# Fitting a minibinder to the helical face of a DUF2203 protein

The surface covered by this binder was mostly helical, with leucines and alanines forming a nonpolar patch among several arginines. It belongs to a bacterial DUF2203 domain-containing protein, and the 93-residue minibinder met it mainly through its second and fourth helices. Every structure and change in binding described here was computed from modelled interfaces, and none was measured.

Target sequence: MPRIFTLDEATTLLPRLREIMREMQEKRPALDHLREELLEMARTASGNGRLHEEGLRRKRREARTLAARLNALLAEVNGLGCELKGLEEGLIDFPAEREGRTIYLCWKLGEERIAYWHELDTGFAGRQPL

Starting binder: SDDDEREAGRRAAAAIKGIFQIFRARNSGSEEAVRLGDHYYDLVELLSDEQKVRFLRAFERAAKEEGFDLDDDDASAKRFFDVLTRAFDEVLR

Co-folded model of the target and the binder:
Amino acid sequence: MPRIFTLDEATTLLPRLREIMREMQEKRPALDHLREELLEMARTASGNGRLHEEGLRRKRREARTLAARLNALLAEVNGLGCELKGLEEGLIDFPAEREGRTIYLCWKLGEERIAYWHELDTGFAGRQPL
Amino acid sequence: SDDDEREAGRRAAAAIKGIFQIFRARNSGSEEAVRLGDHYYDLVELLSDEQKVRFLRAFERAAKEEGFDLDDDDASAKRFFDVLTRAFDEVLR
């Protein structure tokens, strides 16, 4: 069953969510760069028929560590009952009740407080002031 | 929904695993081909569920465009790797 938040409940999570989101925003590009490097090593090996082992094990291990950490952080957001809608944009939705129906409280990393909501099907672009 | 994405990712992961199992079996006589194939598979495992779905679609499209079929008796390891690289380029850009 999805968690339904009051504004106050969602607000208490913001300090932790800021920490999670900033770490994910730092680590996701690092993983992307390592994956690009590992792919380039594969591309080179495909061209000359040999896979060079220098640094491969270290880069692979680092990539796995970053991926595992990012997965753990995302699981933490989901476990709190929030929905990460865009990491780069820093968008979090909180299921909530408004006038007898389910909506999303909408928060973007950098905003001091939760001040907006939107219908389930309109997303960030359709958000309205509380 | 998150549940739908996770289920689609699992199906994509299973399909991708099957592709690499076929490649590995057909190329078992070449240690270099097997090692490079394993490296590409390690890269797939670093992808998210969403990215795995996109990767599978990109792989299938690239294979079709190249006329590549892993089950053909004359499927070459190099062509397989070229198709894989094209699929990764699409997903990681």

## Trial 1: p.Gln51Phe

With p.Gln51Phe, the complex was predicted to be far looser than with the starting design. Gln51, on the binder's third helix, had made a hydrogen bond to target Arg35. A phenyl ring cannot replace that bond, which may explain why the variant could not be placed reliably on the target. The swap was dropped.

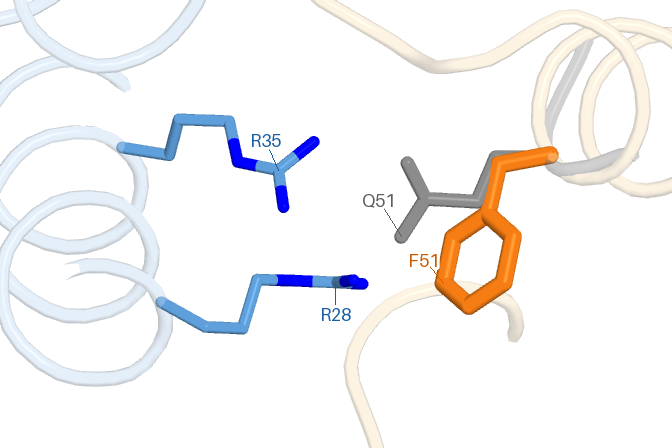
The p.Gln51Phe swap laid onto the earlier pose near target Arg28 and Arg35, with the old side chain gray, the new one orange and target residues blue. Here and below, any dashes link polar atoms that lie close in one sampled model; a bond that most other predictions lack is treated as absent in the text.

## Trial 2: p.Thr85Asp

The p.Thr85Asp variant's predicted engagement with the target faded sharply. Thr85, on the binder's fourth helix, had rested against target Arg43. Aspartate might seem a natural partner for arginine, but no dependable binding arrangement emerged. Perhaps the lost methyl group mattered, or the new charge sat poorly a turn from binder Asp89. Threonine stayed.

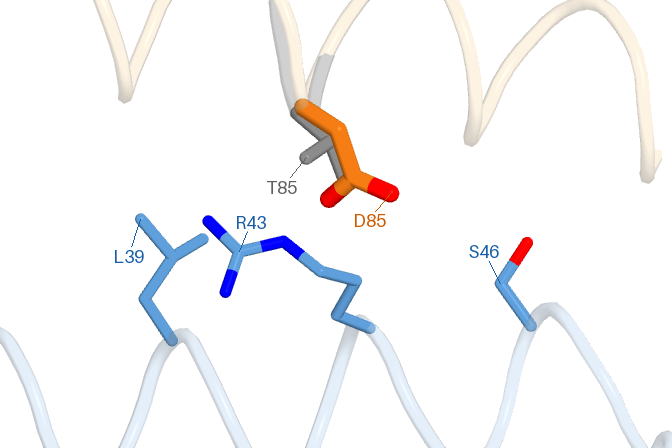
The p.Thr85Asp swap laid onto the earlier pose, with target Leu39, Arg43 and Ser46.

## Trial 3: p.Leu43Val and p.Lys78Pro

For p.Leu43Val with p.Lys78Pro, computed affinity went far down. Binder Leu43 had nestled against target Leu38 and Leu39, while binder Lys78 only grazed target Ser46. Valine has less reach than leucine, and proline could distort the fourth helix. Either might explain why the binder's position became uncertain, and neither was kept.

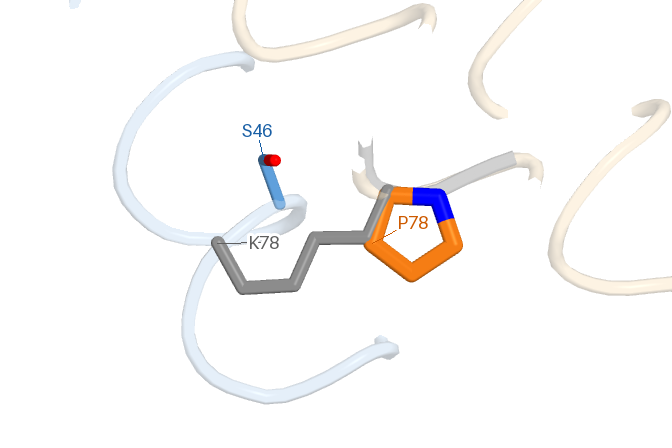
The p.Lys78Pro swap laid onto the earlier pose, with target Ser46.

## Trial 4: p.Leu36Thr and p.Asp42Gln

The binder bearing p.Leu36Thr and p.Asp42Gln was expected to form a much looser complex than the best design so far. On its second helix, Leu36 had covered target Ala42, Ala45 and Ser46, and Asp42 had formed a salt bridge with target Arg60. The pair removed both nonpolar bulk and a charge, so the blame could not be divided. It gave no trustworthy model of the complex and was discarded.

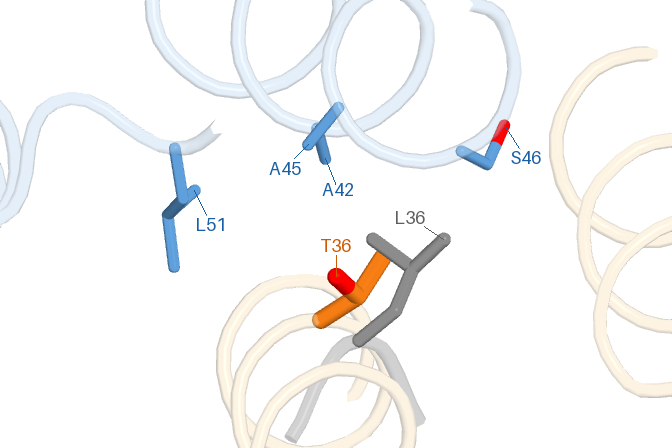
The p.Leu36Thr swap beside target Ala42, Ala45, Ser46 and Leu51.

## Trial 5: p.Tyr40Gly and p.Phe81Ile

With p.Tyr40Gly and p.Phe81Ile, modelled engagement weakened greatly. Binder Tyr40 had lain against target Ala42, whereas binder Phe81 scarcely reached target Ser46. The new contacts could not be established. Glycine removes the side chain and tends to destabilize a helix, and losing two aromatic rings may also have disturbed the binder's own packing. Both rings stayed.

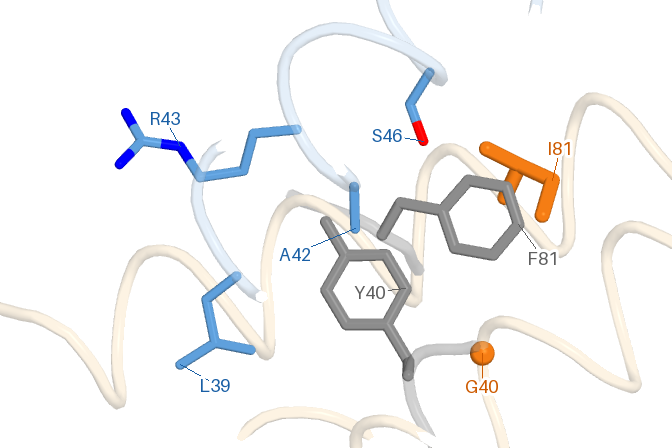
The p.Tyr40Gly and p.Phe81Ile swaps, with target Leu39, Ala42, Arg43 and Ser46.

## Trial 6: p.Asp2Pro

For p.Asp2Pro, predicted affinity was essentially flat. Binder Asp2 had brushed target Asn78, and proline settled more fully against it, while binder His39 lost its contact with target Leu51. Proline is often tolerated at the start of a helix, which probably applied here. The starting design remained the best so far.

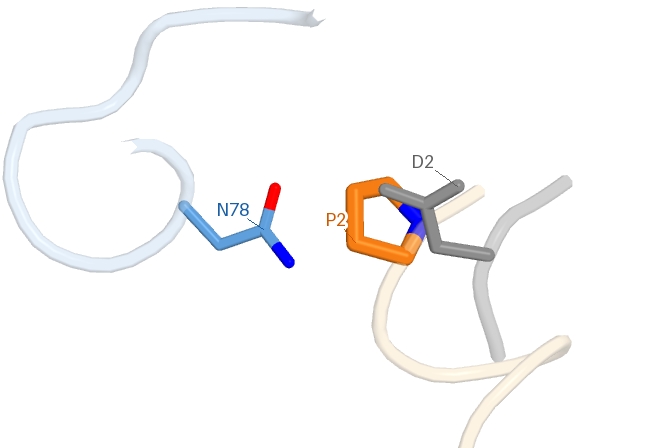
The p.Asp2Pro swap beside target Asn78.

## Trial 7: p.Phe81Asn

The complex carrying p.Phe81Asn was predicted to be far looser. Binder Phe81 had made only a glancing contact with target Ser46, so the contacts did not explain why the variant found no convincing placement. One possibility is that the ring supported the binder's fold in a way a small polar amide could not. Phenylalanine was retained.

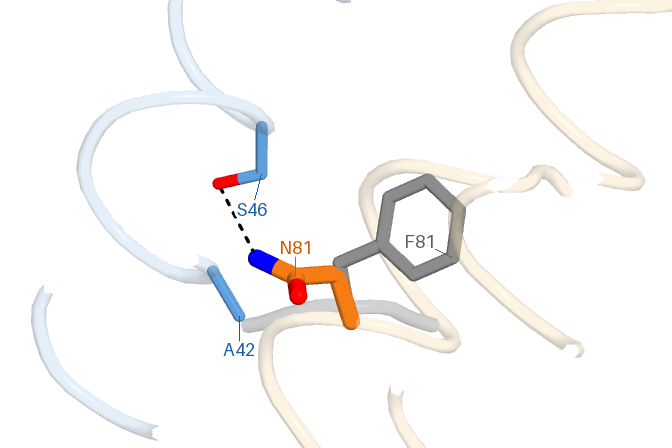
The p.Phe81Asn swap near target Ala42 and Ser46.

## Trial 8: p.Arg35Lys

The p.Arg35Lys variant's predicted engagement intensified. The binder's Arg35, on its second helix, had only skimmed target Leu51 and Glu53, both in a loop. Lysine lay against Glu53 and formed a salt bridge with it, and binder His39 gained a contact with target Arg60. Since the charge was unchanged, the benefit probably came from lysine's shape presenting it better to the carboxylate. This became the best design so far.

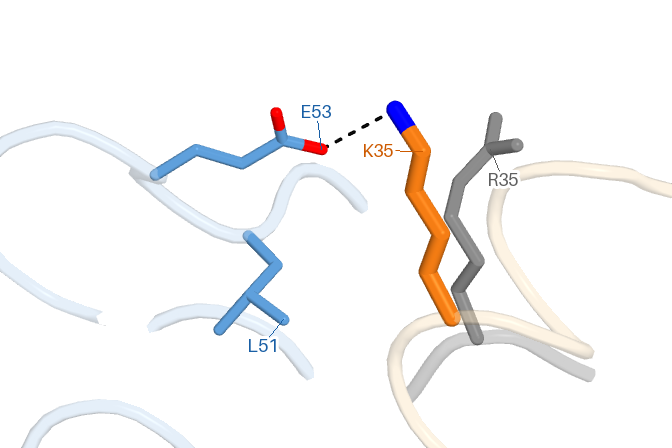
The p.Arg35Lys swap beside target Leu51 and Glu53.

## Trial 9: p.Asp89Glu

With p.Asp89Glu added to the Lys35 design, computed affinity held about level. Both acids, projecting from the binder's fourth helix, formed a salt bridge with target Arg43. The flexible arginine apparently accommodated the extra methylene without profiting from it. Aspartate stayed.

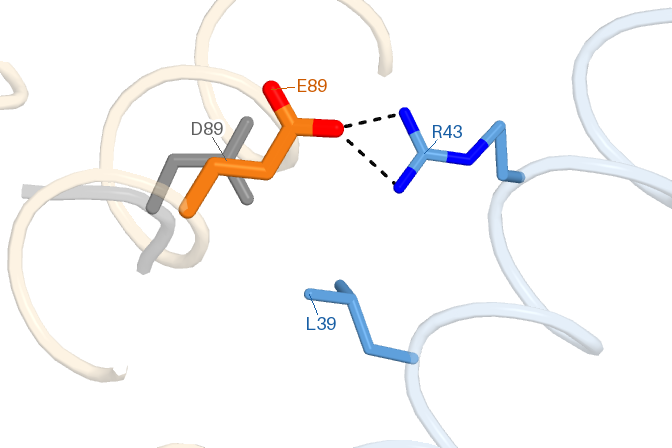
The p.Asp89Glu swap near target Leu39 and Arg43.

## Trial 10: p.Tyr40Phe, p.Asp82Ser and p.Phe88Pro

Together, p.Tyr40Phe, p.Asp82Ser and p.Phe88Pro gave a complex expected to be much looser. Binder Tyr40 had contacted target Ala42, binder Asp82 had grazed target Ser46, and binder Phe88 had covered target Leu39. The variant's orientation was too uncertain to read new contacts. Proline was the likeliest culprit, since it removed a ring and could break the fourth helix, but it was not tested alone. All three were dropped.

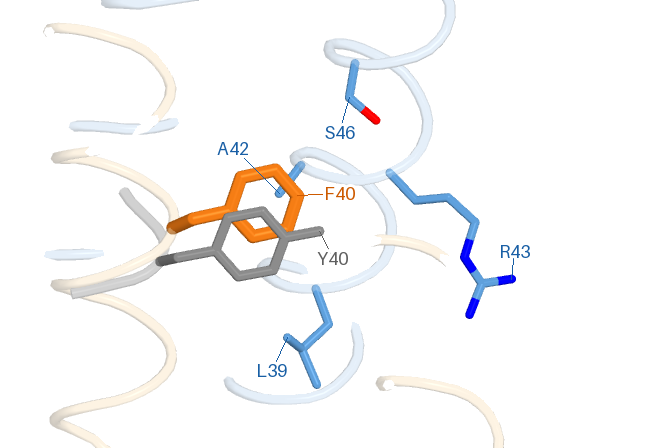
The p.Tyr40Phe swap, with target Leu39, Ala42, Arg43 and Ser46.

## Trial 11: p.Leu43Ile and p.Gln51Glu

With p.Leu43Ile and p.Gln51Glu, modelled engagement strengthened greatly. Binder Ile43 kept leucine's contacts with target Leu38 and Leu39. In the Lys35 design, binder Gln51 had only lightly touched target Arg28 and Arg35, but glutamate formed salt bridges with both. Binder Lys78 also settled against target Ser46.

Glutamate keeps glutamine's reach while adding a charge suited to the two arginines. That made it the more plausible source of the gain, although isoleucine may have contributed. Both swaps were carried forward.

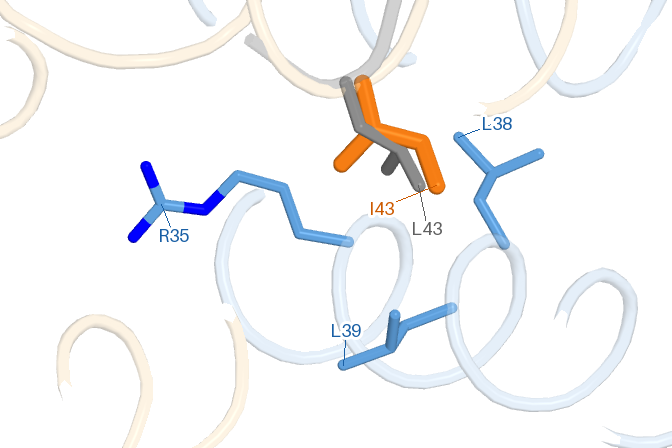
The p.Leu43Ile swap beside target Arg35, Leu38 and Leu39.

## Trial 12: p.Asp2Pro, p.Glu5Ile and p.Leu92Phe

For p.Asp2Pro, p.Glu5Ile and p.Leu92Phe, predicted affinity went up. Binder Asp2 by now rested on target Asn78, and proline extended that contact to target Glu83. Binder position 5 made no lasting contact before or after. Near the end of the fourth helix, Leu92 had met only target Arg35, whereas phenylalanine also reached target Glu36 and Leu39.

The broader ring may have covered this stretch of helix more completely. Proline alone had made little difference in an earlier background, but the shares here could not be separated. All three entered the best design so far.

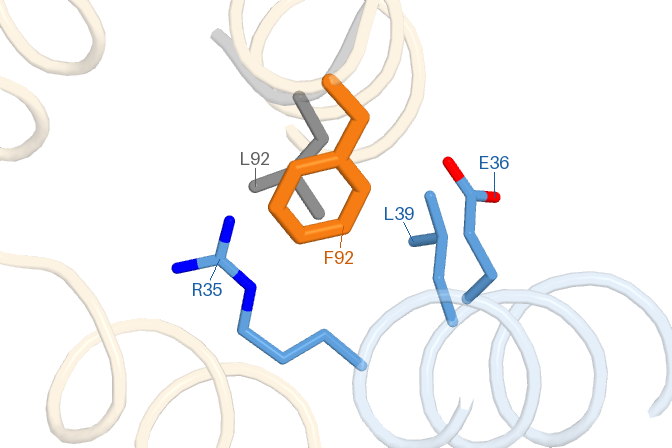
The p.Leu92Phe swap beside target Arg35, Glu36 and Leu39.

## Trial 13: p.Pro2Thr, p.Phe81Tyr and p.Phe92Tyr

The binder bearing p.Pro2Thr, p.Phe81Tyr and p.Phe92Tyr was predicted to form a far looser complex. Its Thr2 kept target Asn78 but lost Glu83, and its Tyr81 pressed more fully against target Ser46. Binder Tyr92 still lay against target Arg35 and Leu39 and added a hydrogen bond to that arginine, but lost target Glu36. The cost of partly burying new hydroxyl groups may have outweighed the added bond. None was kept.

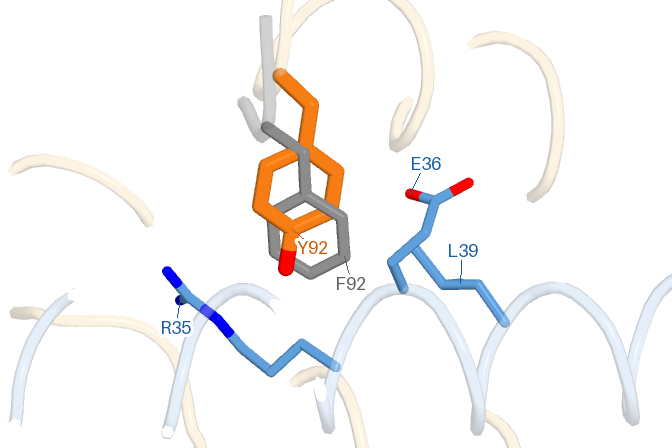
The p.Phe92Tyr swap beside target Arg35, Glu36 and Leu39.

## Trial 14: p.Lys35Gly and p.Phe92Lys

With p.Lys35Gly and p.Phe92Lys, computed engagement fell steeply. Binder Gly35 gave up the salt bridge to target Glu53 and merely brushed target Leu51. Binder Lys92 paired with target Glu36 but lost the ring's packing. Elsewhere, binder Tyr40 and Leu47 gained contacts with target Leu39 and Arg35, respectively, while binder Leu46 lost its backbone hydrogen bond to that arginine. The new interactions apparently could not repay the losses, and both swaps were dropped.

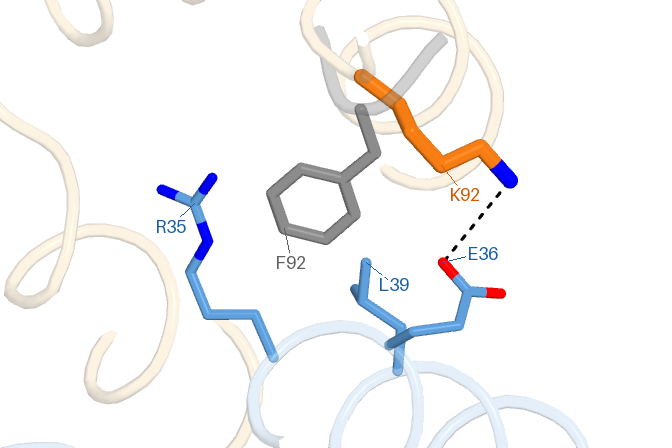
The p.Phe92Lys swap beside target Arg35, Glu36 and Leu39.

## Trial 15: p.Arg6Lys, p.Glu51Asp and p.Phe92Tyr

For p.Arg6Lys, p.Glu51Asp and p.Phe92Tyr, expected affinity was sharply down. Binder position 6 lost its faint contact with target Asn78. Binder Asp51 lost both salt bridges and only grazed target Arg28, probably because aspartate is one methylene shorter. Binder Tyr92 leaned on target Arg35 and hydrogen-bonded to it but left Glu36 and Leu39, while binder Thr85 regained contact with target Arg43. The missing bridges offered the simplest explanation, though tyrosine may have shared the blame. The best design so far stood.

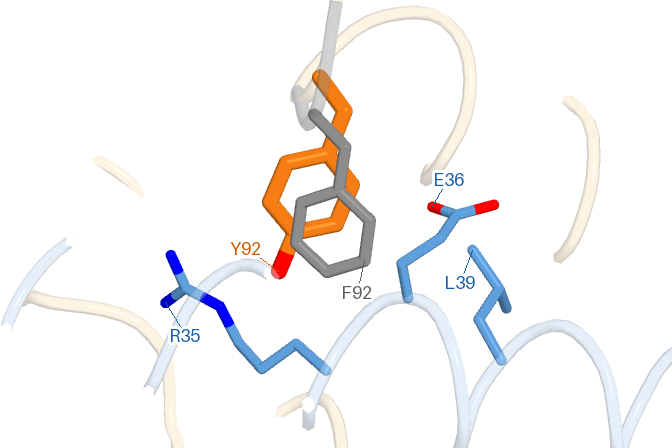
The p.Phe92Tyr swap, with target Arg35, Glu36 and Leu39.

## Trial 16: p.Leu36Tyr and p.Glu51Asp

The complex carrying p.Leu36Tyr and p.Glu51Asp was predicted to be much looser. Binder Leu36 had fitted over target Ala42, Ala45 and Ser46, and binder Glu51 had bridged target Arg28 and Arg35. Tyrosine may have been too bulky and aspartate again too short, but the modelled arrangement was too uncertain to confirm either. Neither was kept.

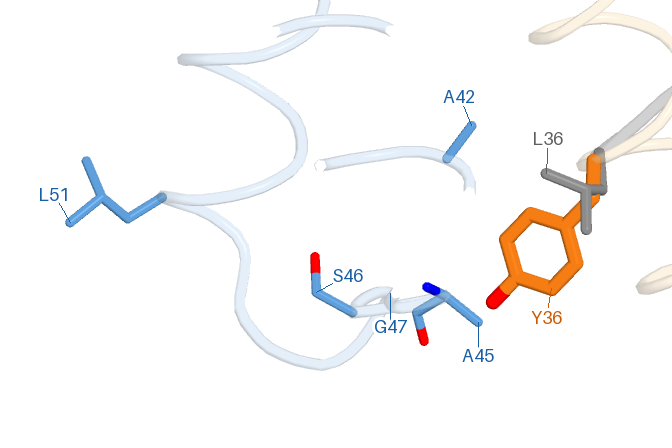
The p.Leu36Tyr swap near target Ala42, Ala45, Ser46, Gly47 and Leu51.

## The resulting design

The best design overall came from trial 12 and carried p.Asp2Pro, p.Glu5Ile, p.Arg35Lys, p.Leu43Ile, p.Gln51Glu and p.Leu92Phe. Its interface was modelled with confidence, and it was predicted to bind far better than the starting design.

Final binder: SPDDIREAGRRAAAAIKGIFQIFRARNSGSEEAVKLGDHYYDIVELLSDEEKVRFLRAFERAAKEEGFDLDDDDASAKRFFDVLTRAFDEVFR

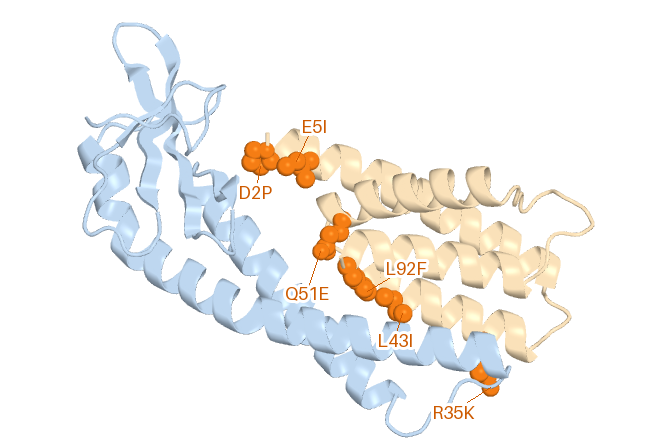
The final complex, with the target pale blue, the binder pale orange and side chains that differ from the start as orange spheres.

## What this target wants from a binder

The predictions favored a largely nonpolar center. Binder Leu36 and Tyr40 covered the small residues around target Ala42, while binder Ile43, Phe88 and Phe92 gathered around target Leu39. Binder His39 hydrogen-bonded to target Arg60 and the backbone of target Leu38. Binder Leu46 lay against target Arg35, Ala63 and Arg64, with a backbone hydrogen bond to Arg35.

Around that center, they favored complementary charges of suitable reach: binder Glu51 for target Arg28 and Arg35, binder Lys35 for target Glu53, binder Asp42 for target Arg60, and either acid at binder position 89 for target Arg43.

Single swaps argued against Phe51, Asp85 and Asn81 in the binder, the last showing that a residue with little target contact can still matter. With less certainty, because the swaps came in groups, the predictions also disfavored aspartate at binder position 51, tyrosine or lysine at 92, threonine or tyrosine at 36, and proline or glycine within the second and fourth helices.